# Nanobody mutations against a rhodanese-like protein

Our target is a rhodanese-like domain-containing protein from Bacteroidota.

Target sequence: MITEESLRQFGVLIHEVRNVSSDEALALLSDGAVILDVRPLFESEYRRFDVKDVIYAPAEGYEYWVKNLPFDRCLIVADASGLKSRTIASRLLADGFRMVVNLSGGLVDWERRGAPVIVDKSKQLMGSCLCQLKPFYYKKRRE

Starting nanobody: QVQLQESGGGLVQAGGSLRLSCAASGNSSVLNVAGWYRQAPGKEREFVAAILVRDIKFYADSVKGRFTISRDNAKNTVYLQMNSLKPEDTAVYYCASPKYDYWGQGTQVTVSS

Predicted structure:
């Protein structure tokens, strides 16, 4: 079981956010962690982490989905490159979550290092359809 | 040094209610993130409820709809209102501020049929 103490053995702490590699993330996932994929749903429907426990929570919907997160599990926050996901990880820590890490380099580095990925090429051609998903419209532009 | 003191445990019949309290000693913000955990004899300690900054609240599935966590910042106290108690809720209940690794001594809750 992952604890705050055991989590200190992983990764590198940068500005109070712990950053883990794909190898470390896979080890954490085998111990009950869950990936929190904060990319737009358009991206995750096309190309996503091939692991069992993923929560799809686009960053713009934070105030809506944060109430539904598993409080007692380790969250591996991830996006395409590891940059915006680190901001979300910091926000979760400030809200009081105890076991939060960022995936260094995001899905790009994950795939480059050979970690498992699902690609659904049929969703690449349906990009315009994904723009109608509610997470993309939590905060509509005013005209 | 911070001490957490639970109170409100006891013996209650199934269907009854209890209110647990957890007070933090001193001038401390350790209850800004607080939780309740429980341990029945021979079992692992399990999560019951948590209250976070901005009053974001979480409950274990087994207690949702029956238990309510709340906080009174003026009294530096966190509460667990337990309604519709079942024999399966029998355990020692611990107040915690897990971020700072502070734990209370525990209070026994026994639910009889």
């Amino acid at each position: 079981m992952i604890t705050e103490e055991s989590l200190r053995q992983f990764g590198v702490l940068i500005h109070e956010v712990r950053n883990v590699s794909s190898d470390e993330a896979l080890a954490l996932l085998s111990d009950g962690a869950v990936i929190l994929d904060v990319r737009p749903l358009f991206e995750s429907e096309y190309r996503r982490f091939d692991v069992k426990d993923v929560i799809y929570a686009p960053a713009e919907g934070y105030e809506y989905w944060v109430k539904n997160l598993p409080f007692d599990r380790c969250l591996i926050v991830a996006d395409a490159s590891g940059l915006k996901s680190r901001t979300i990880a910091s926000r979760l820590l400030a809200d009081g979550f105890r076991m939060v890490v960022n995936l260094s380099g995001g899905l790009v580095d994950w795939e480059r290092r050979g970690a498992p990925v699902i690609v659904d090429k049929s969703k690449q051609l349906m990009g315009s359809c994904l723009c109608q998903l509610k997470p993309f419209y939590y905060k509509k532009r005013r005209e | 040094q911070v001490q957490l003191q639970e109170s409100g445990g006891g013996l209650v019949q199934a269907g009854g209610s209890l209110r647990l309290s957890c007070a933090a000693s001193g001038n401390s913000s350790v209850l800004n993130v607080a939780g309740w955990y429980r341990q029945a004899p021979g079992k692992e300690r399990e999560f019951v409820a948590a209250i976070l900054v901005r009053d974001i609240k979480f409950y274990a599935d087994s207690v949702k709809g029956r238990f309510t966590i709340s906080r009174d910042n003026a009294k530096n106290t966190v509460y667990l209102q337990m309604n519709s108690l079942k024999p399966e809720d029998t355990a020692v209940y611990y107040c915690a501020s897990p971020k700072y690794d502070y734990w209370g001594q525990g209070t026994q809750v026994t639910v009889s049929s």

Every structure and binding outcome here is predicted from modelled interfaces, not measured.

## 1. P98G

We begin with P98G, which swaps a rigid CDR3 proline for flexible glycine (numbering is sequential along each chain). The starting nanobody has no reliable placement on the target, so Pro98 has no known partners. The mutation is predicted to be neutral for binding. Placement remains uncertain, and we keep the starting design.

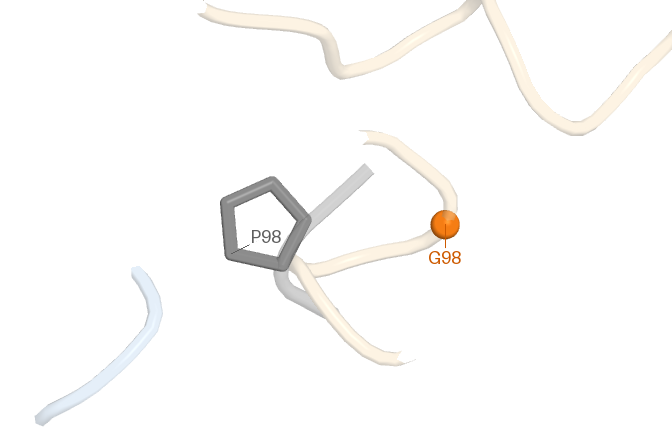
P98G, with the old binder overlaid on the new pose, the old side chain gray and the new residue orange; target residues, blue in these close-ups, are too distant to appear. In every panel, a dashed line is a polar contact in that particular model; the text follows the consensus of the predictions, so the two can differ.

## 2. A50Y

A50Y puts a large aromatic side chain in place of CDR2's small Ala50, whose contacts are also unknown. In predicted binding, this is a step backward from the best design so far. No dependable pose emerges to explain why, and we drop it.

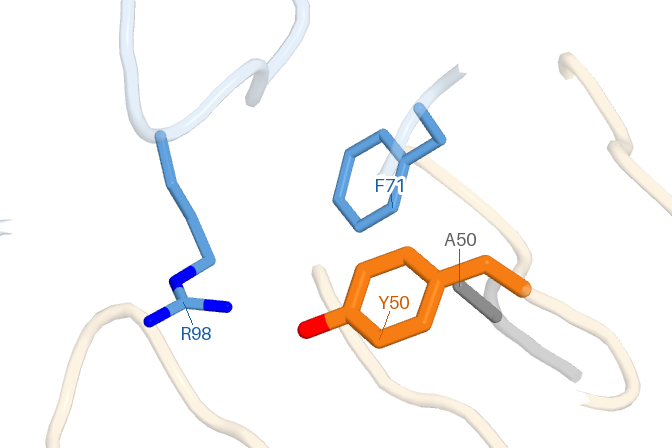
A50Y with target Phe71 and Arg98.

## 3. I56H

Now consider I56H, which trades Ile56, a hydrophobic CDR2 residue with no established partners, for the more polar histidine. Predicted binding is diminished. The complex is still ill defined, so contacts offer no explanation. Isoleucine stays.

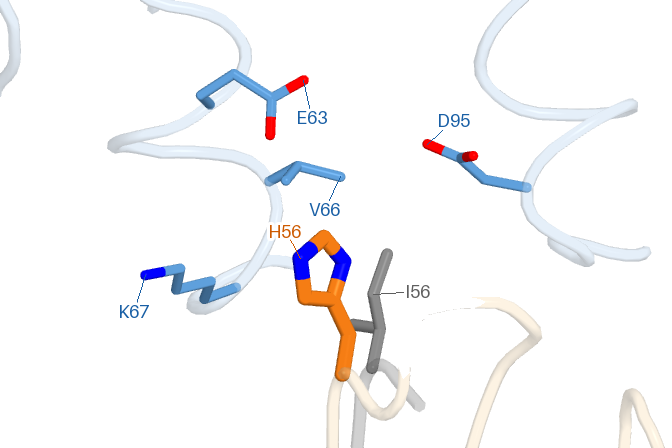
I56H with target Glu63, Val66, Lys67 and Asp95.

## 4. A50Y+F58Y+P98E

A50Y+F58Y+P98E introduces tyrosines in CDR2 and a negative charge in CDR3, all at positions whose contacts are unknown. Judged against the best design so far, it confers weaker predicted binding, again without a settled pose. A50Y was unfavorable alone, but we cannot separate out what the others contribute. None is kept.

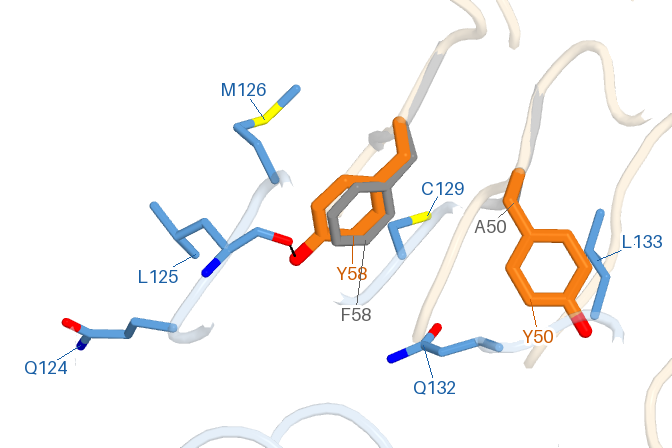
F58Y and A50Y, with the old binder overlaid on the new pose, near target Gln124, Leu125, Met126 and Cys129.

## 5. L52G

L52G removes the side chain of CDR2's Leu52, which has no assigned contacts. Applied to this binder, it is predicted to be detrimental. Glycine gives up hydrophobic surface and loosens the backbone, but without a trustworthy pose we cannot tell whether either matters. We keep leucine.

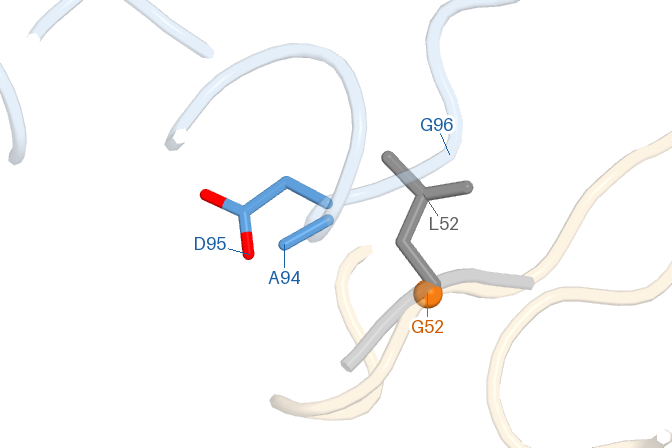
L52G, with the old binder overlaid on the new pose, near target Ala94, Asp95 and Gly96.

## 6. F58W

F58W enlarges the aromatic side chain of CDR2's Phe58, whose partners are undetermined. In modelled binding, we lose ground against the best design so far. Tryptophan gives no convincing placement, leaving the loss unexplained, and we set it aside.

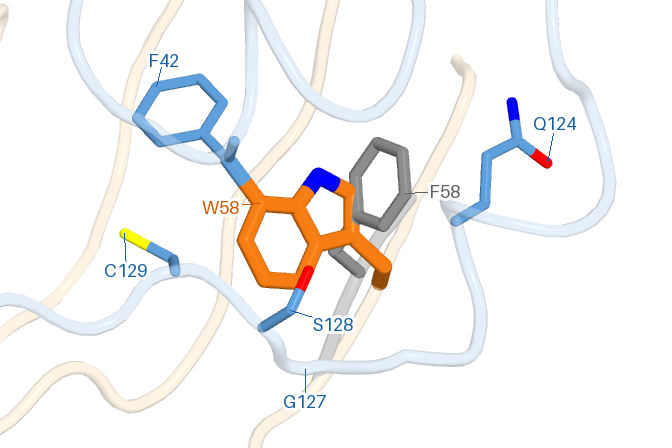
F58W, with the old binder overlaid on the new pose, near target Phe42, Gln124, Gly127, Ser128 and Cys129.

## 7. V33Y

We turn to CDR1, where V33Y replaces compact Val33, also without known contacts, with tyrosine. Binding is predicted to suffer. Extra bulk could be responsible, although the model is too uncertain to show it. Valine remains.

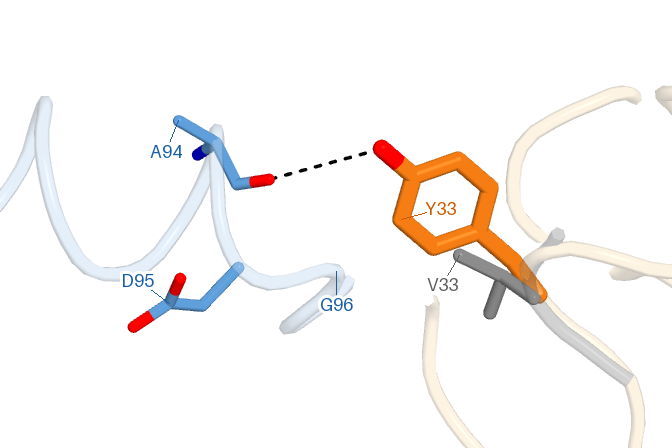
V33Y with target Ala94, Asp95 and Gly96.

## 8. A50G+R54E+I56L

A50G+R54E+I56L removes a methyl group, reverses a charge and moves a side-chain branch, all at CDR2 positions with unresolved contacts. Compared with the best design so far, it gives poorer computed binding. The pose stays unsettled and no single mutation can be blamed, so we discard the set.

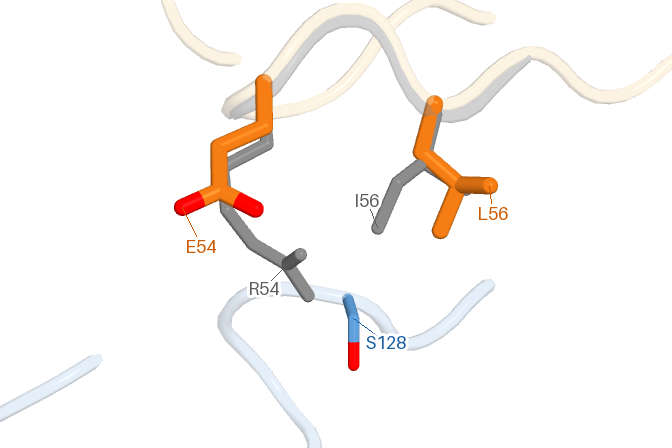
R54E and I56L, with the old binder overlaid on the new pose, near target Ser128.

## 9. R54Y

R54Y exchanges CDR2's positively charged Arg54, whose partners are unknown, for neutral tyrosine. This is predicted to be detrimental to binding. Both unfavorable variants at this position lose the positive charge, which hints at a role for it, though neither has a reliable pose. We retain arginine.

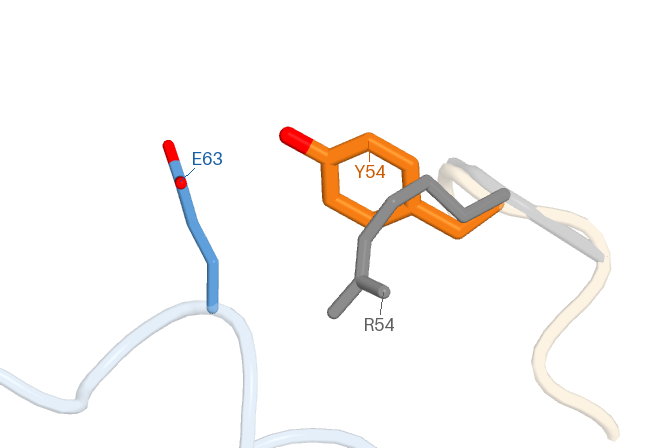
R54Y, with the old binder overlaid on the new pose, near target Glu63.

## 10. P98L

Back in CDR3, P98L substitutes leucine for Pro98, which still has no defined contacts. In predicted binding, this is an improvement over the best design so far, and we carry it forward.

We now have a credible pose. Binder Leu98 rests against target Phe71 and Arg98, and its backbone forms a hydrogen bond with that arginine. Glycine brought no gain here, so the benefit probably comes from adding a hydrophobic side chain beside the target's ring, beyond simply removing proline.

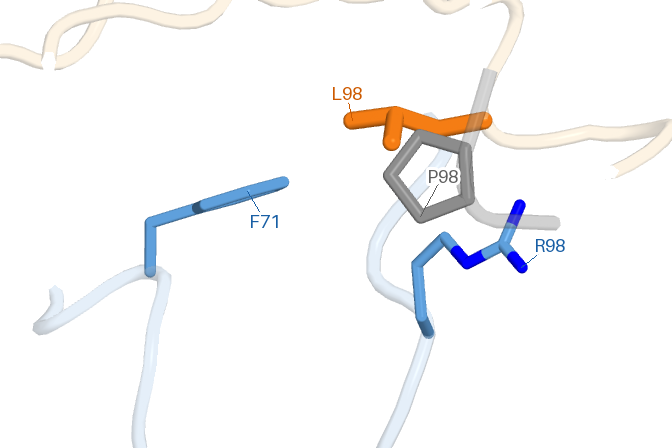
P98L with target Phe71 and Arg98.

## 11. L52P+I56M+F58I

L52P+I56M+F58I alters much of CDR2. Beforehand, binder Leu52 contacts target Phe71, Asp95, Gly96 and Phe97. Binder Ile56 lies against target Lys67 and Asp95, and binder Phe58 meets target Lys67, Phe71 and Phe97.

Predicted binding is greatly diminished, and the defined pose is lost. Proline may distort the loop, but each mutation disturbs a contact residue, so any could contribute. We stay with P98L alone.

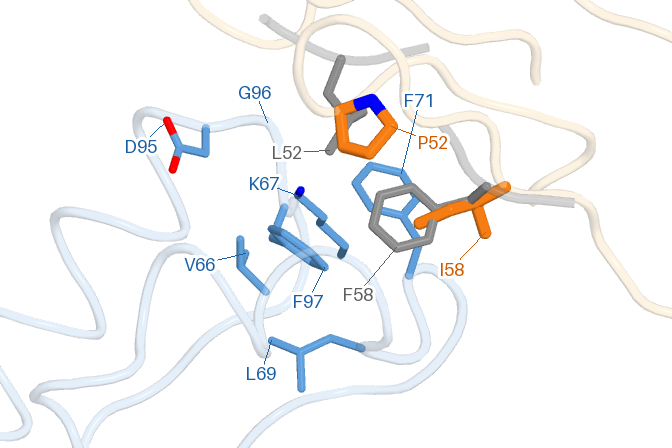
L52P and F58I with target Val66, Lys67, Leu69, Phe71, Asp95, Gly96 and Phe97.

## 12. F58L

F58L puts a smaller, nonaromatic side chain where binder Phe58 touches target Lys67, Phe71 and Phe97. Judged against the best design so far, it confers much stronger predicted binding, and we adopt it.

Leucine keeps the same partners. Elsewhere, binder Val33 now reaches target Gly96, and binder Ile56 reaches target Val66. Leucine's shape may fit this hydrophobic patch better, letting nearby residues settle closer. The unfavorable tryptophan variant is consistent with that, although the loss in the variant containing isoleucine cautions against assuming any smaller residue will do.

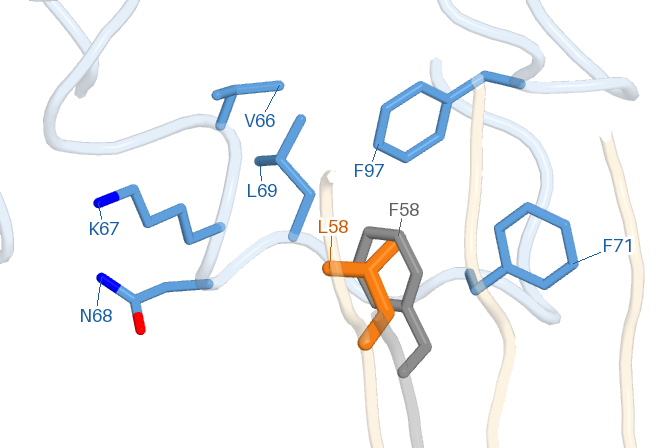
F58L with target Val66, Lys67, Asn68, Leu69, Phe71 and Phe97.

## 13. L31F+L52I+K99E

L31F+L52I+K99E changes each CDR. Binder Leu31 and Lys99 make no consistent target contact, while binder Leu52 sits against target Phe71, Asp95, Gly96 and Phe97. The combination is predicted to be beneficial, and we keep it.

Binder Phe31 still has no regular partner, Ile52 preserves leucine's contacts, and Glu99 just grazes target Arg98. Binder Leu58 also picks up target Leu69. Subtly better packing could explain the gain, as could a negative charge replacing a positive one near the target's arginine, but no mutation can claim individual credit.

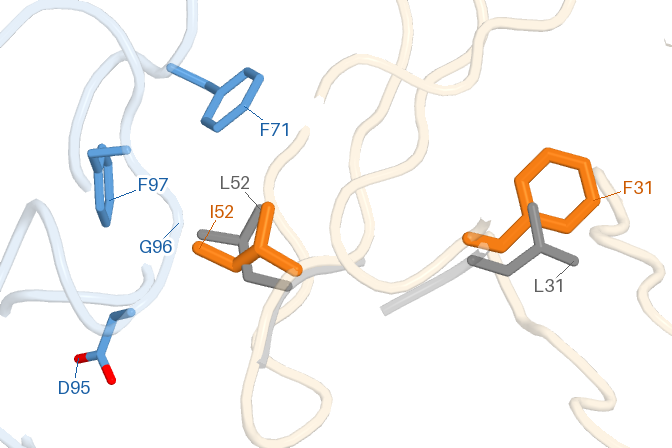
L52I and L31F with target Phe71, Asp95, Gly96 and Phe97.

## 14. K57R

K57R preserves the positive charge of CDR2's Lys57, which only brushes target Lys67. In predicted binding, it is neither a gain nor a loss relative to the best design so far. Arginine makes the same marginal contact, suggesting a peripheral position. Binder Leu58 loses touch with target Leu69 at no evident cost. We keep lysine.

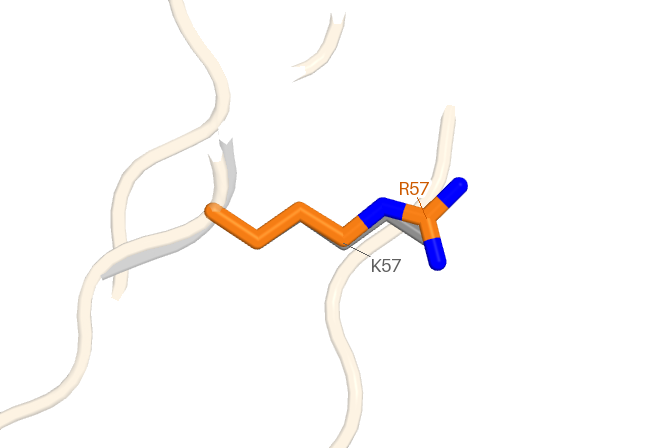
K57R, with no target residue near enough to be drawn.

## 15. L98E

Consider L98E, which places a negative charge where binder Leu98 leans on target Phe71 and makes a backbone hydrogen bond to target Arg98. Predicted binding falls sharply, and the model no longer settles on a pose.

You might expect glutamate to pair with the arginine. More likely, losing hydrophobic contact with the target's ring, and perhaps burying a charge, outweighs that attraction. Leucine stays.

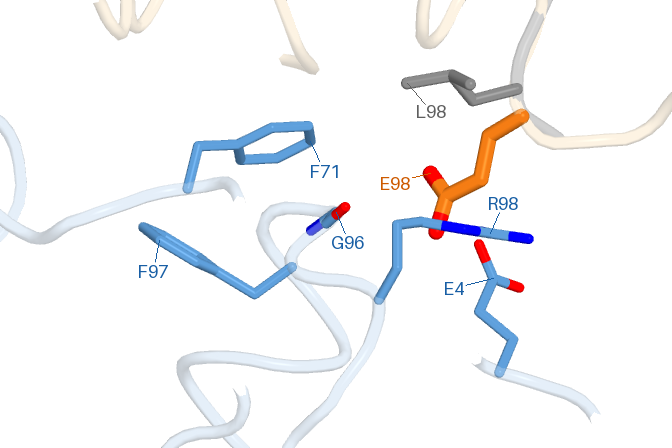
L98E, overlaid on the earlier design's pose, with target Glu4, Phe71, Gly96, Phe97 and Arg98.

## What this target wants

The best design overall is variant 13, carrying L31F+L52I+F58L+P98L+K99E. Its modelled interface is well defined, and its predicted binding is far better than at the start.

Final sequence: QVQLQESGGGLVQAGGSLRLSCAASGNSSVFNVAGWYRQAPGKEREFVAAIIVRDIKLYADSVKGRFTISRDNAKNTVYLQMNSLKPEDTAVYYCASLEYDYWGQGTQVTVSS

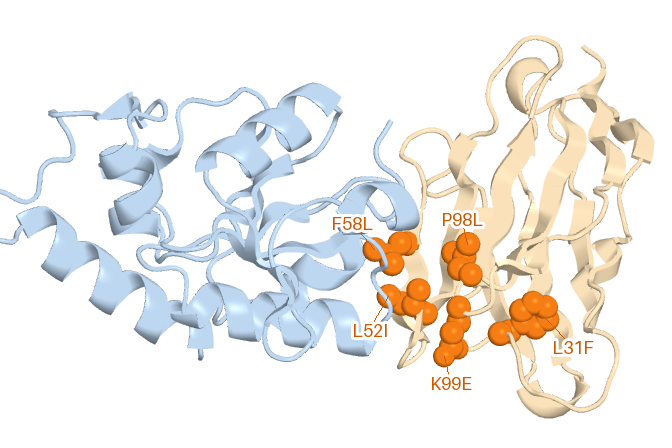
The final complex, with the target pale blue, the binder pale orange and side chains that differ from the start as orange spheres.

The predictions favor hydrophobic side chains around the target's loop residues Phe71 and Phe97. The clearest evidence supports leucine at binder positions 58 and 98, with isoleucine or leucine at 52. Binder Ala50 and framework Phe47 also contact target Phe71, while binder Val33 meets target Gly96.

On the target's helices, the model favors hydrophobic binder Ile56 against target Val66, Lys67 and Asp95, and positively charged binder Arg54 forming salt bridges with target Glu63 and Asp95. Binder Val53 and Leu98 add backbone hydrogen bonds to target Asp95 and Arg98, respectively.

Above all, the predictions argue against glutamate at binder position 98 and against L52P+I56M+F58I together. They also disfavor tyrosine at 33, 50 or 54, glycine at 52, histidine at 56 and tryptophan at 58, though these were tried before a reliable pose emerged. What they favor is compact hydrophobic packing at the center, with complementary charge alongside.